# Side-chain preferences at the interface of a minibinder and a Rieske domain protein

The starting design is a 70-residue minibinder that lays its strands and loops against a Rieske domain-containing protein from Bacteroidota. All structures and changes in binding described here come from computation, not measurement.

Target sequence: MKRKEFIKKFAYGGSVLLTAPAIFSACSSSDDDYVPEDPNVPGNDVTIDLSSSTYADLGTVGGFVYAGNIMIFRTSESTYLALSKICTHQGCTVAYVHADGDVVCPCHSSRFTTGGAVVNGPATASLKTYSVQKNGNILTIS

Starting binder sequence: SLERRIEREVRRFSRKVKRKYRRENPKEPDYKSVEYSLMPDKNGNLLLFVRIIAKSGREYPVQYTRIPLQ

Here is the predicted structure of the unmutated complex.
């Protein structure tokens, strides 16, 4: 079972060796700087229905979901933000860590602000930002 | 030992994530891959990430937990 190999790699020591095998391999496309596809096309806004079970994690402050290549995340009771989910280093999928206030890429430990600016590398380019408009239970991402 | 505690937390959280995935995706209960990574947080504790790719190729939102190291 492949999970045994994973656990063996990460069970070593109190200090985790994160430099080598942060093995979120982004679908085999990770040779050079990854240029994310832009999902935001004029006239093709992304919509999120907050009442849908698909997006239930947005019901909690600190939750996040993916819609296409966009991560939508909730930083407070009234605030939803949207960034590209595609890390600018090698295209791994980012996550929002609410307690730290950062968006992180688990593959090589890049960190970004909630506005997408780089906090630390190896990524050097910001994540694309999107506007979020809430109307009732509908978020419109543009 | 710290190593054994980390192993226990990885196993426990991975099962929790797999159960959550199956509960939320009853029409697609199998997955193509399950991947894990660890990184330090800002306070020296450990972040554990679990990524599930559905059989269809759809990426389930990455799940994470914090493992205290003190």

At the centre, binder Phe49 rests on target Ala95, Val97, Val104 and Pro106, while binder Met39 meets target Val104 and Ser109. A binder loop carrying Glu59, Pro61 and Val62 covers the region around target Phe64 and Tyr66. Salt bridges join binder Lys20, Lys42, Glu59 and Arg66 to target Asp57, Asp102, Lys85 and Asp100, respectively.

Each candidate adds substitutions to the best binder so far, called the reference, and they are carried forward only if it becomes the new reference. Because substitutions arrive together, explanations for individual positions are inferences.

## The strands and the central hydrophobic patch

For predicted binding, L38M, P40K, L47Q and Y60K are together detrimental. In the reference, binder Leu38 and Leu47 lie against target Phe10 and Val97, and binder Pro40 makes a backbone hydrogen bond to target Arg111. Polar replacements may weaken this packing, but the candidate cannot be placed reliably.

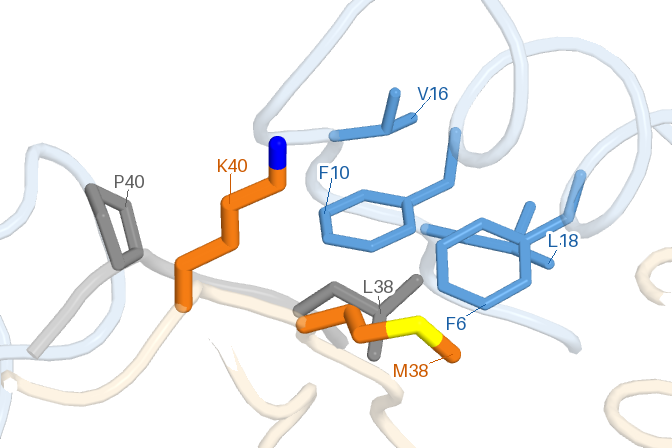
L38M and P40K near target Phe6, Phe10, Val16 and Leu18, with old side chains gray, new ones orange and target residues blue. Dashes in these pictures mark polar contacts in a single prediction; the discussion ignores those that don't recur across predictions.

Compared with the reference, S37W and V62I produce much tighter predicted binding. Binder Ser37 only grazes target Pro106, whereas tryptophan covers both it and target Cys107. The binder shifts, and its residue 62 exchanges target Tyr66 for Phe64 and Thr93 while keeping Ala95. Both larger side chains plausibly bury more nonpolar surface. This candidate becomes the reference.

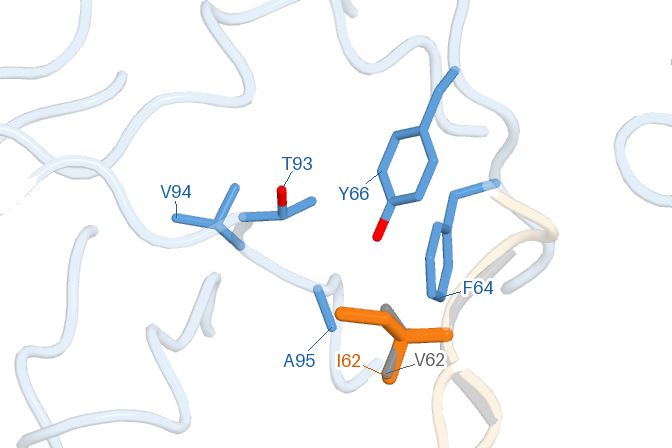
V62I among target Phe64, Tyr66, Thr93 and Ala95, with the old binder overlaid on the new pose.

With M39L and E59W, predicted affinity declines steeply. Binder residue 39 slides from target Val104 to Pro106. Binder Trp59 still touches target Thr93, but loses the glutamate's hydrogen bond to it and the salt bridge to target Lys85, for which bulk seems a poor replacement.

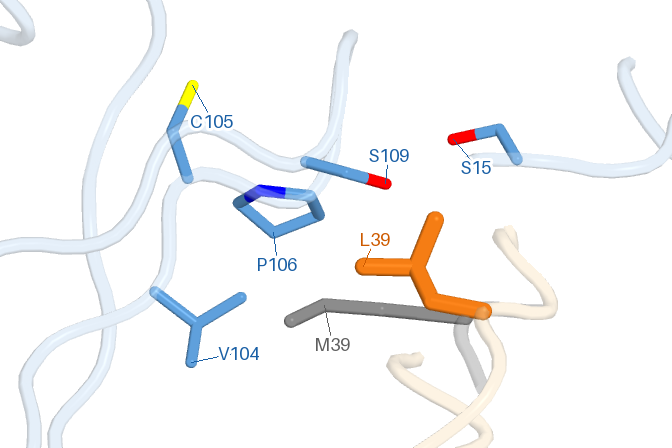
M39L beside target Val104, Pro106 and Ser109.

The computed effect of E3Y, E35M, K42R and F49M on binding is neutral. Binder Met49, flexible and nonpolar, keeps the phenylalanine's partners except target Val97. Binder Met35 reaches target Leu17, while binder Arg42 pairs with target Asp102 but approaches the positive target Arg111. Gains and losses may cancel.

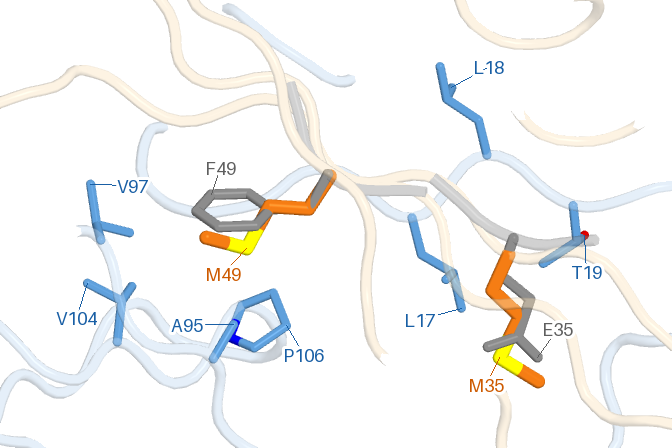
F49M and E35M with target Leu17, Ala95, Val97, Val104 and Pro106.

As far as modelled binding goes, E7R, Y36M, F49V and R66I are strongly detrimental. Binder Val49 retains only target Pro106, apparently being too short to span the patch, and binder Ile66 gives up the salt bridge to target Asp100. New packing and a backbone hydrogen bond between binder Met36 and target Leu18 do not compensate.

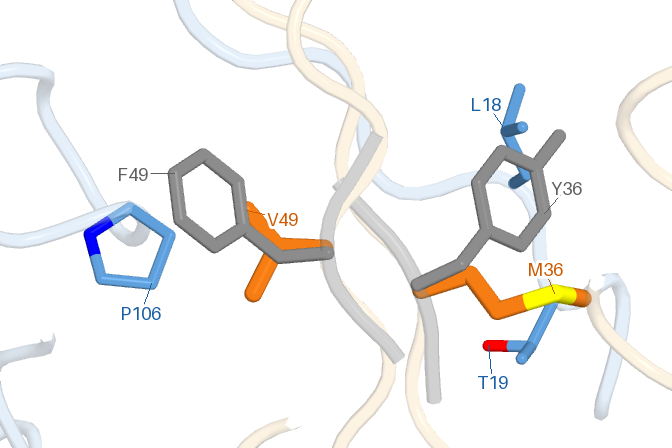
Y36M and F49V with target Leu18, Thr19 and Pro106.

## The loop over target Phe64 and Tyr66, and its neighbouring strands

Relative to the reference, L38I, L48V, S56D and I62P produce far looser predicted binding. Binder Pro62 sits on target Phe64 and Tyr66 without the isoleucine's hold on target Thr93 and Ala95. Binder Glu59 also loses its hydrogen bond, and binder Trp37 leaves target Cys107. Proline's constrained backbone may reshape the loop.

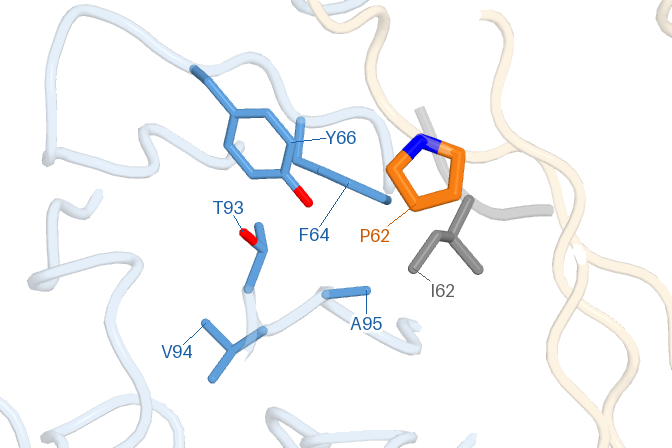
I62P against target Phe64, Tyr66, Thr93 and Ala95.

For F49Y and I53S, expected affinity falls far below the reference. Binder Ile53 has no lasting target contact, and the candidate's placement is uncertain. The new hydroxyl at position 49 may be costly to bury on the nonpolar patch, or serine may destabilize the binder's own strand.

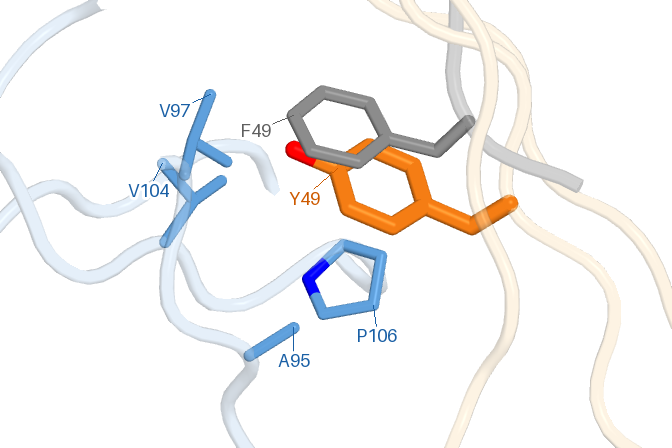
F49Y over target Ala95, Val97, Val104 and Pro106.

The effect of R4W, I53M, G57H and E59N on predicted binding is neutral. Only the last position contacts the target steadily. Binder Asn59 replaces the salt bridge with a hydrogen bond to target Lys85, bonds to the backbone of target Gly68 and leans on target Tyr66. An uncharged polar group may therefore suffice here.

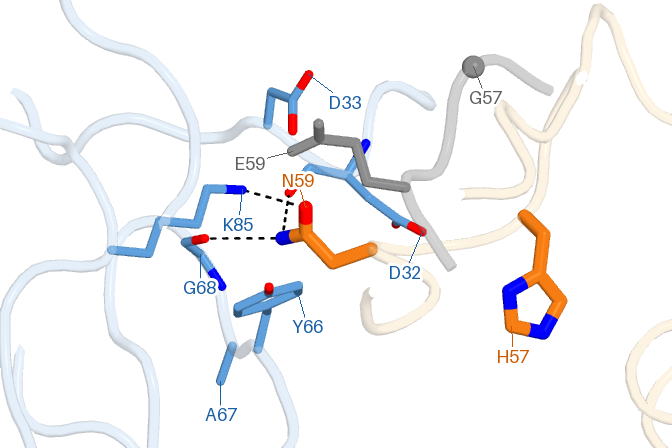
E59N and G57H near target Tyr66, Gly68 and Lys85.

In terms of computed binding, E7F, K32R, Y36F and R58I are neutral. None of these positions previously holds a steady contact. Binder Arg32 now meets target Ser25 and binder Phe36 meets target Leu18, so added contact alone does not ensure improvement.

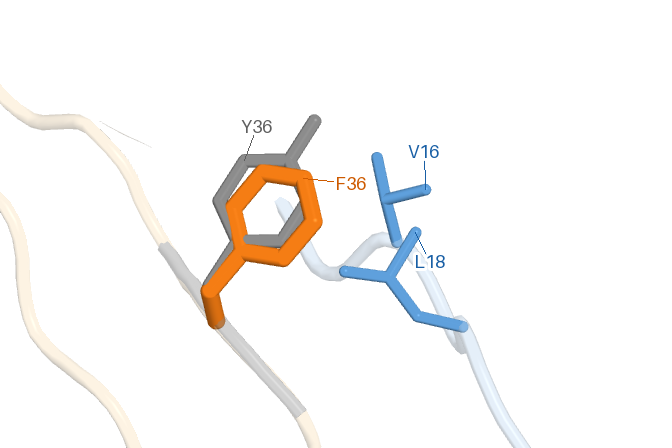
Y36F beside target Val16 and Leu18.

Set against the reference, E3D, K20L, K55A and E59K give much looser modelled binding. Binder Leu20 forfeits the salt bridge to target Asp57. Charge reversal at binder position 59 removes the bonds to target Lys85 and Thr93, and binder Ile62 leaves target Ala95. Repulsion from target Lys85 may displace the loop.

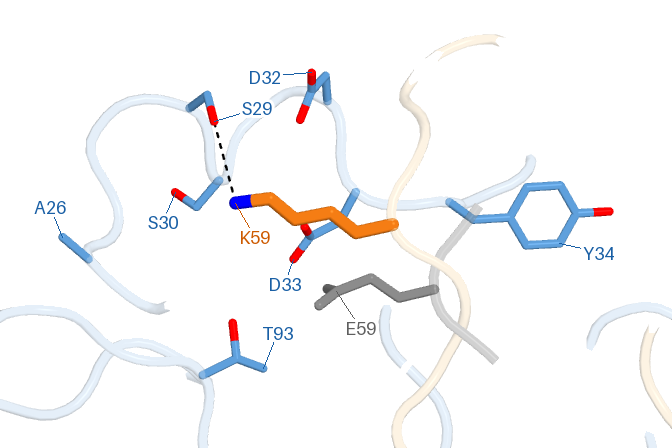
E59K with target Asp32, Asp33 and Thr93.

Predicted affinity with L38I, S56D, I62P and Q63T shows a large decline. In the reference, binder Gln63 only brushes target Asp57, while binder Ile62 is well packed. No dependable new contacts are available, but this second loss with L38I, S56D and I62P casts suspicion on that group, most plausibly the proline.

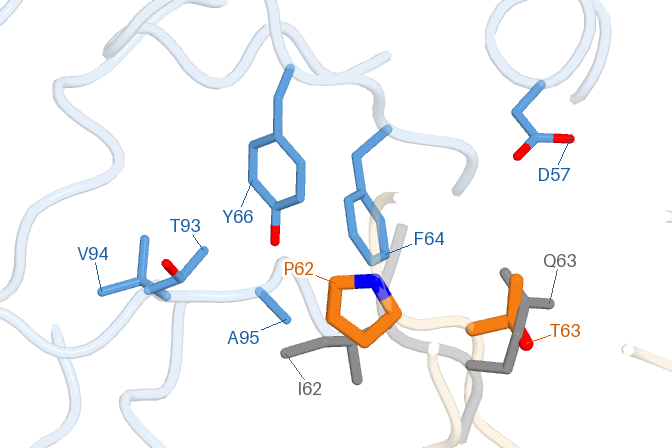
I62P and Q63T near target Asp57, Phe64, Thr93 and Ala95.

The predicted effect of E3R and G57Y on binding is neutral. Binder residue 3 loses a glancing contact with target Arg3, and binder Tyr57 reaches target Ala26, where glycine has no partner. Both changes appear peripheral.

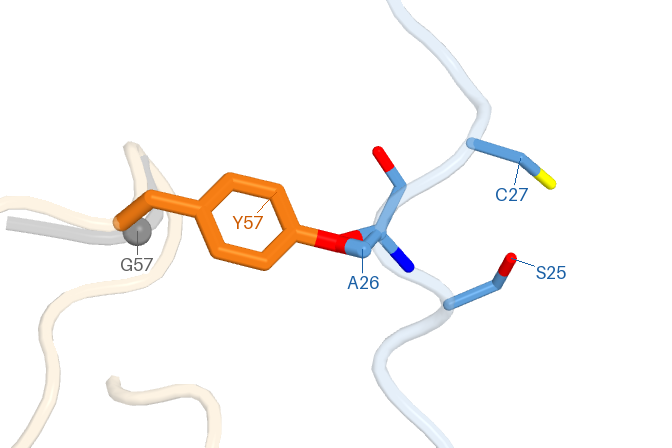
G57Y beside target Ser25, Ala26 and Cys27.

## The first strand and the rim of the interface

For expected binding, E24Y and S33F are detrimental. Binder Tyr24 removes a negative charge close to target Asp57, and binder Phe33 gains only a faint contact with target Thr19. These local changes do not explain the decline, though the shifted binder also loses the hydrogen bond from its Glu59 to target Thr93.

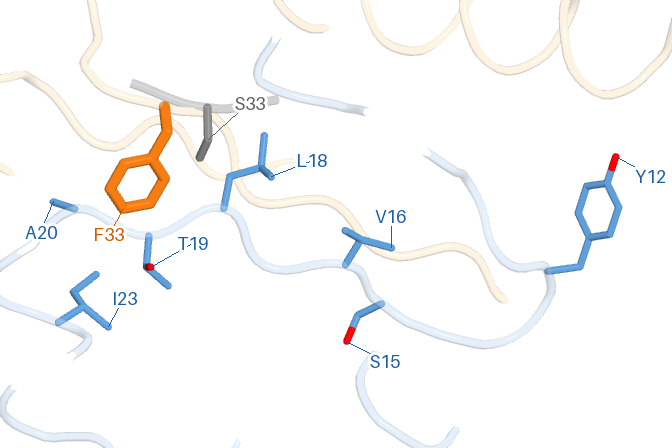
S33F near target Leu18, Thr19 and Ala20.

Compared with the reference, P40E, D41E, L47Y and E59I produce far looser computed binding. The first three original residues merely skim target Arg111. The candidate has no reliable placement, but isoleucine cannot reproduce binder Glu59's polar bonds to target Lys85 and Thr93, a likely cost.

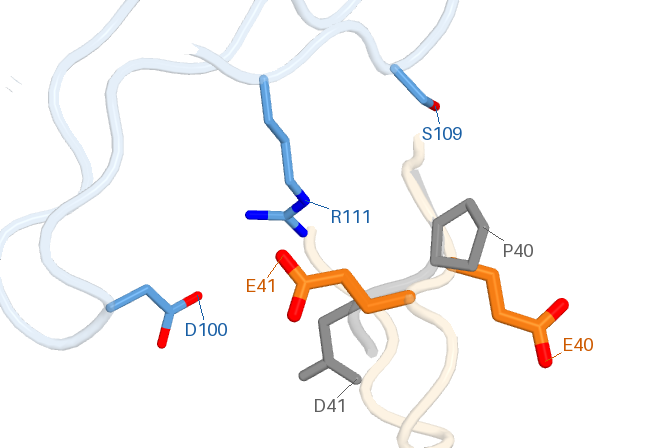
P40E and D41E overlaid on the earlier pose, near target Asp100, Ser109 and Arg111.

With K32L and W37I, predicted affinity shows no real departure from the reference. Binder residue 32 remains without a steady partner. Binder Ile37 keeps target Pro106 but not Cys107, and binder Ile6 gains target Phe10. An aliphatic side chain thus seems adequate at position 37.

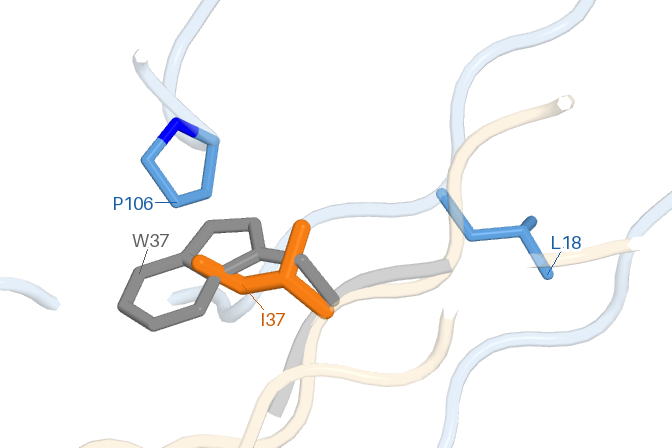
W37I with target Leu18 and Pro106.

The effect of E3Y, K32V, M39Y and I62V on modelled binding is strongly negative. The new contacts cannot be established. A rigid ring may fit poorly where binder Met39 meets target Val104 and Ser109, and valine shortens the side chain that spans target Phe64, Thr93 and Ala95.

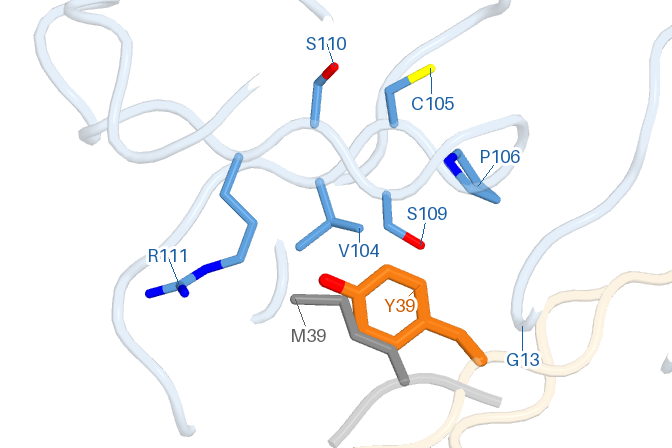
M39Y among target Val104, Pro106, Ser109 and Arg111.

As far as predicted binding goes, K27E, W37L, L38S and P40Y are beneficial. Binder Leu37 keeps target Pro106, while binder Glu27 has no steady partner. Binder Ser38 and Tyr40, at previously little-used positions, settle on target Phe6 and Leu18. As the binder shifts, its Glu7 gains target Ile7 and its Glu59 gains target Tyr66, although its Phe49 leaves target Val97 and its Asp41 nears the like-charged target Asp100. Broader contact with the target's N-terminal region may account for the gain. This candidate becomes the reference.

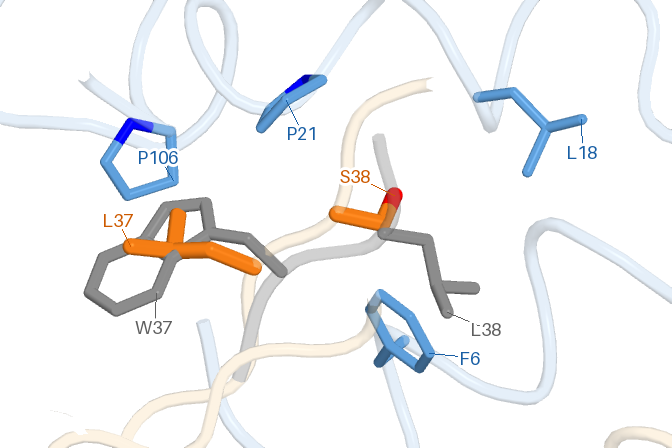
W37L and L38S with target Phe6, Leu18, Pro21 and Pro106.

Against this reference, S14T, L37S, S38L and Y40P produce much looser predicted binding. Restoring the starting residues at binder positions 37, 38 and 40 removes their packing on target Pro106, Phe6 and Leu18. A recovered backbone hydrogen bond from binder Pro40 to target Arg111 does not offset this, suggesting that these strand positions matter collectively.

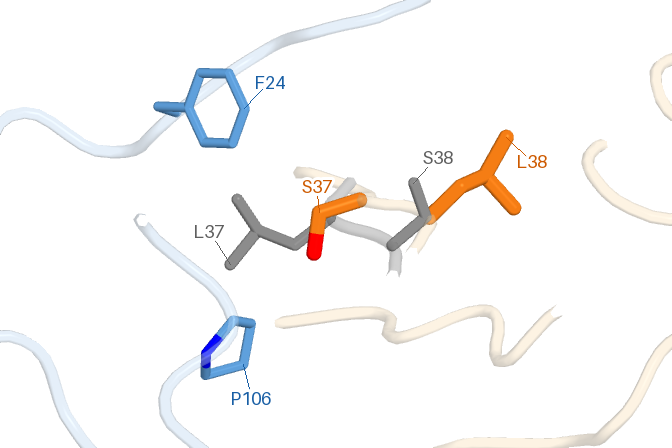
L37S and S38L near target Phe24 and Pro106.

For V34W and Y64F, computed affinity declines. Binder Trp34 rests on target Arg3, where valine only grazes target Met1 and Lys2, and binder Phe64 keeps the tyrosine's contacts with target Phe64 and Val97. Binder Glu7 loses target Ile7, perhaps because the bulky tryptophan moves the binder, though a role for the missing hydroxyl cannot be excluded.

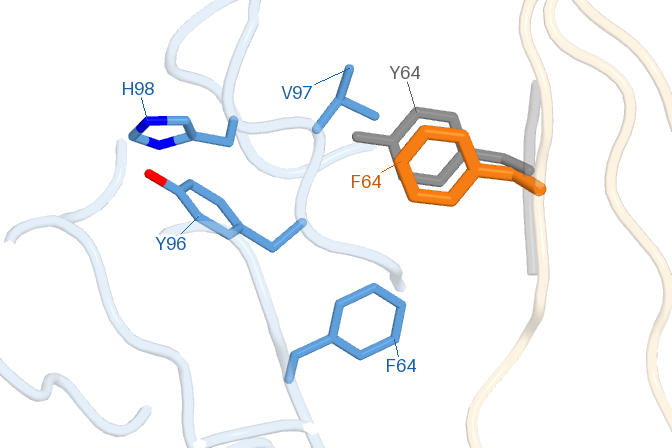
Y64F beside target Phe64, Tyr96, Val97 and His98.

## The interface as a whole

The best design carries K27E, S37L, L38S, P40Y and V62I relative to the start. It is predicted to bind far better, with a confidently modelled interface.

Final binder sequence: SLERRIEREVRRFSRKVKRKYRRENPEEPDYKSVEYLSMYDKNGNLLLFVRIIAKSGREYPIQYTRIPLQ

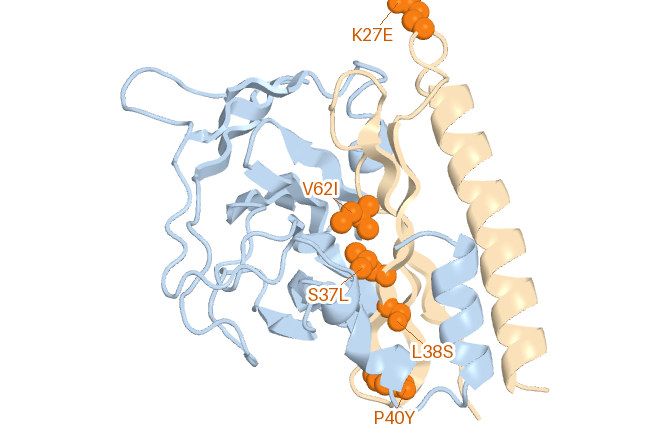
The final complex, with the target pale blue, the binder pale orange and side chains that differ from the start as orange spheres.

The predictions favor a nonpolar centre on the binder: phenylalanine, or perhaps methionine, at 49 across target Ala95, Val104 and Pro106, methionine at 39 against target Val104 and Ser109, and leucine, isoleucine or tryptophan at 37 on target Pro106. In the binder loop, they favor isoleucine at 62 and a polar partner for target Lys85 at 59, either glutamate or asparagine. At the rim, the best design places binder Ser38 and Tyr40 on target Phe6 and Leu18, keeps binder Tyr64 on target Phe64 and Val97, and pairs binder Lys20, Lys42 and Arg66 with target aspartates.

Although each was tested only alongside other substitutions, the binder changes that the predictions disfavor are serine at 37, leucine or tyrosine at 39, valine or tyrosine at 49, hydrophobic or positive residues at 59, proline or a return to valine at 62, and loss of the salt bridges at 20 and 66.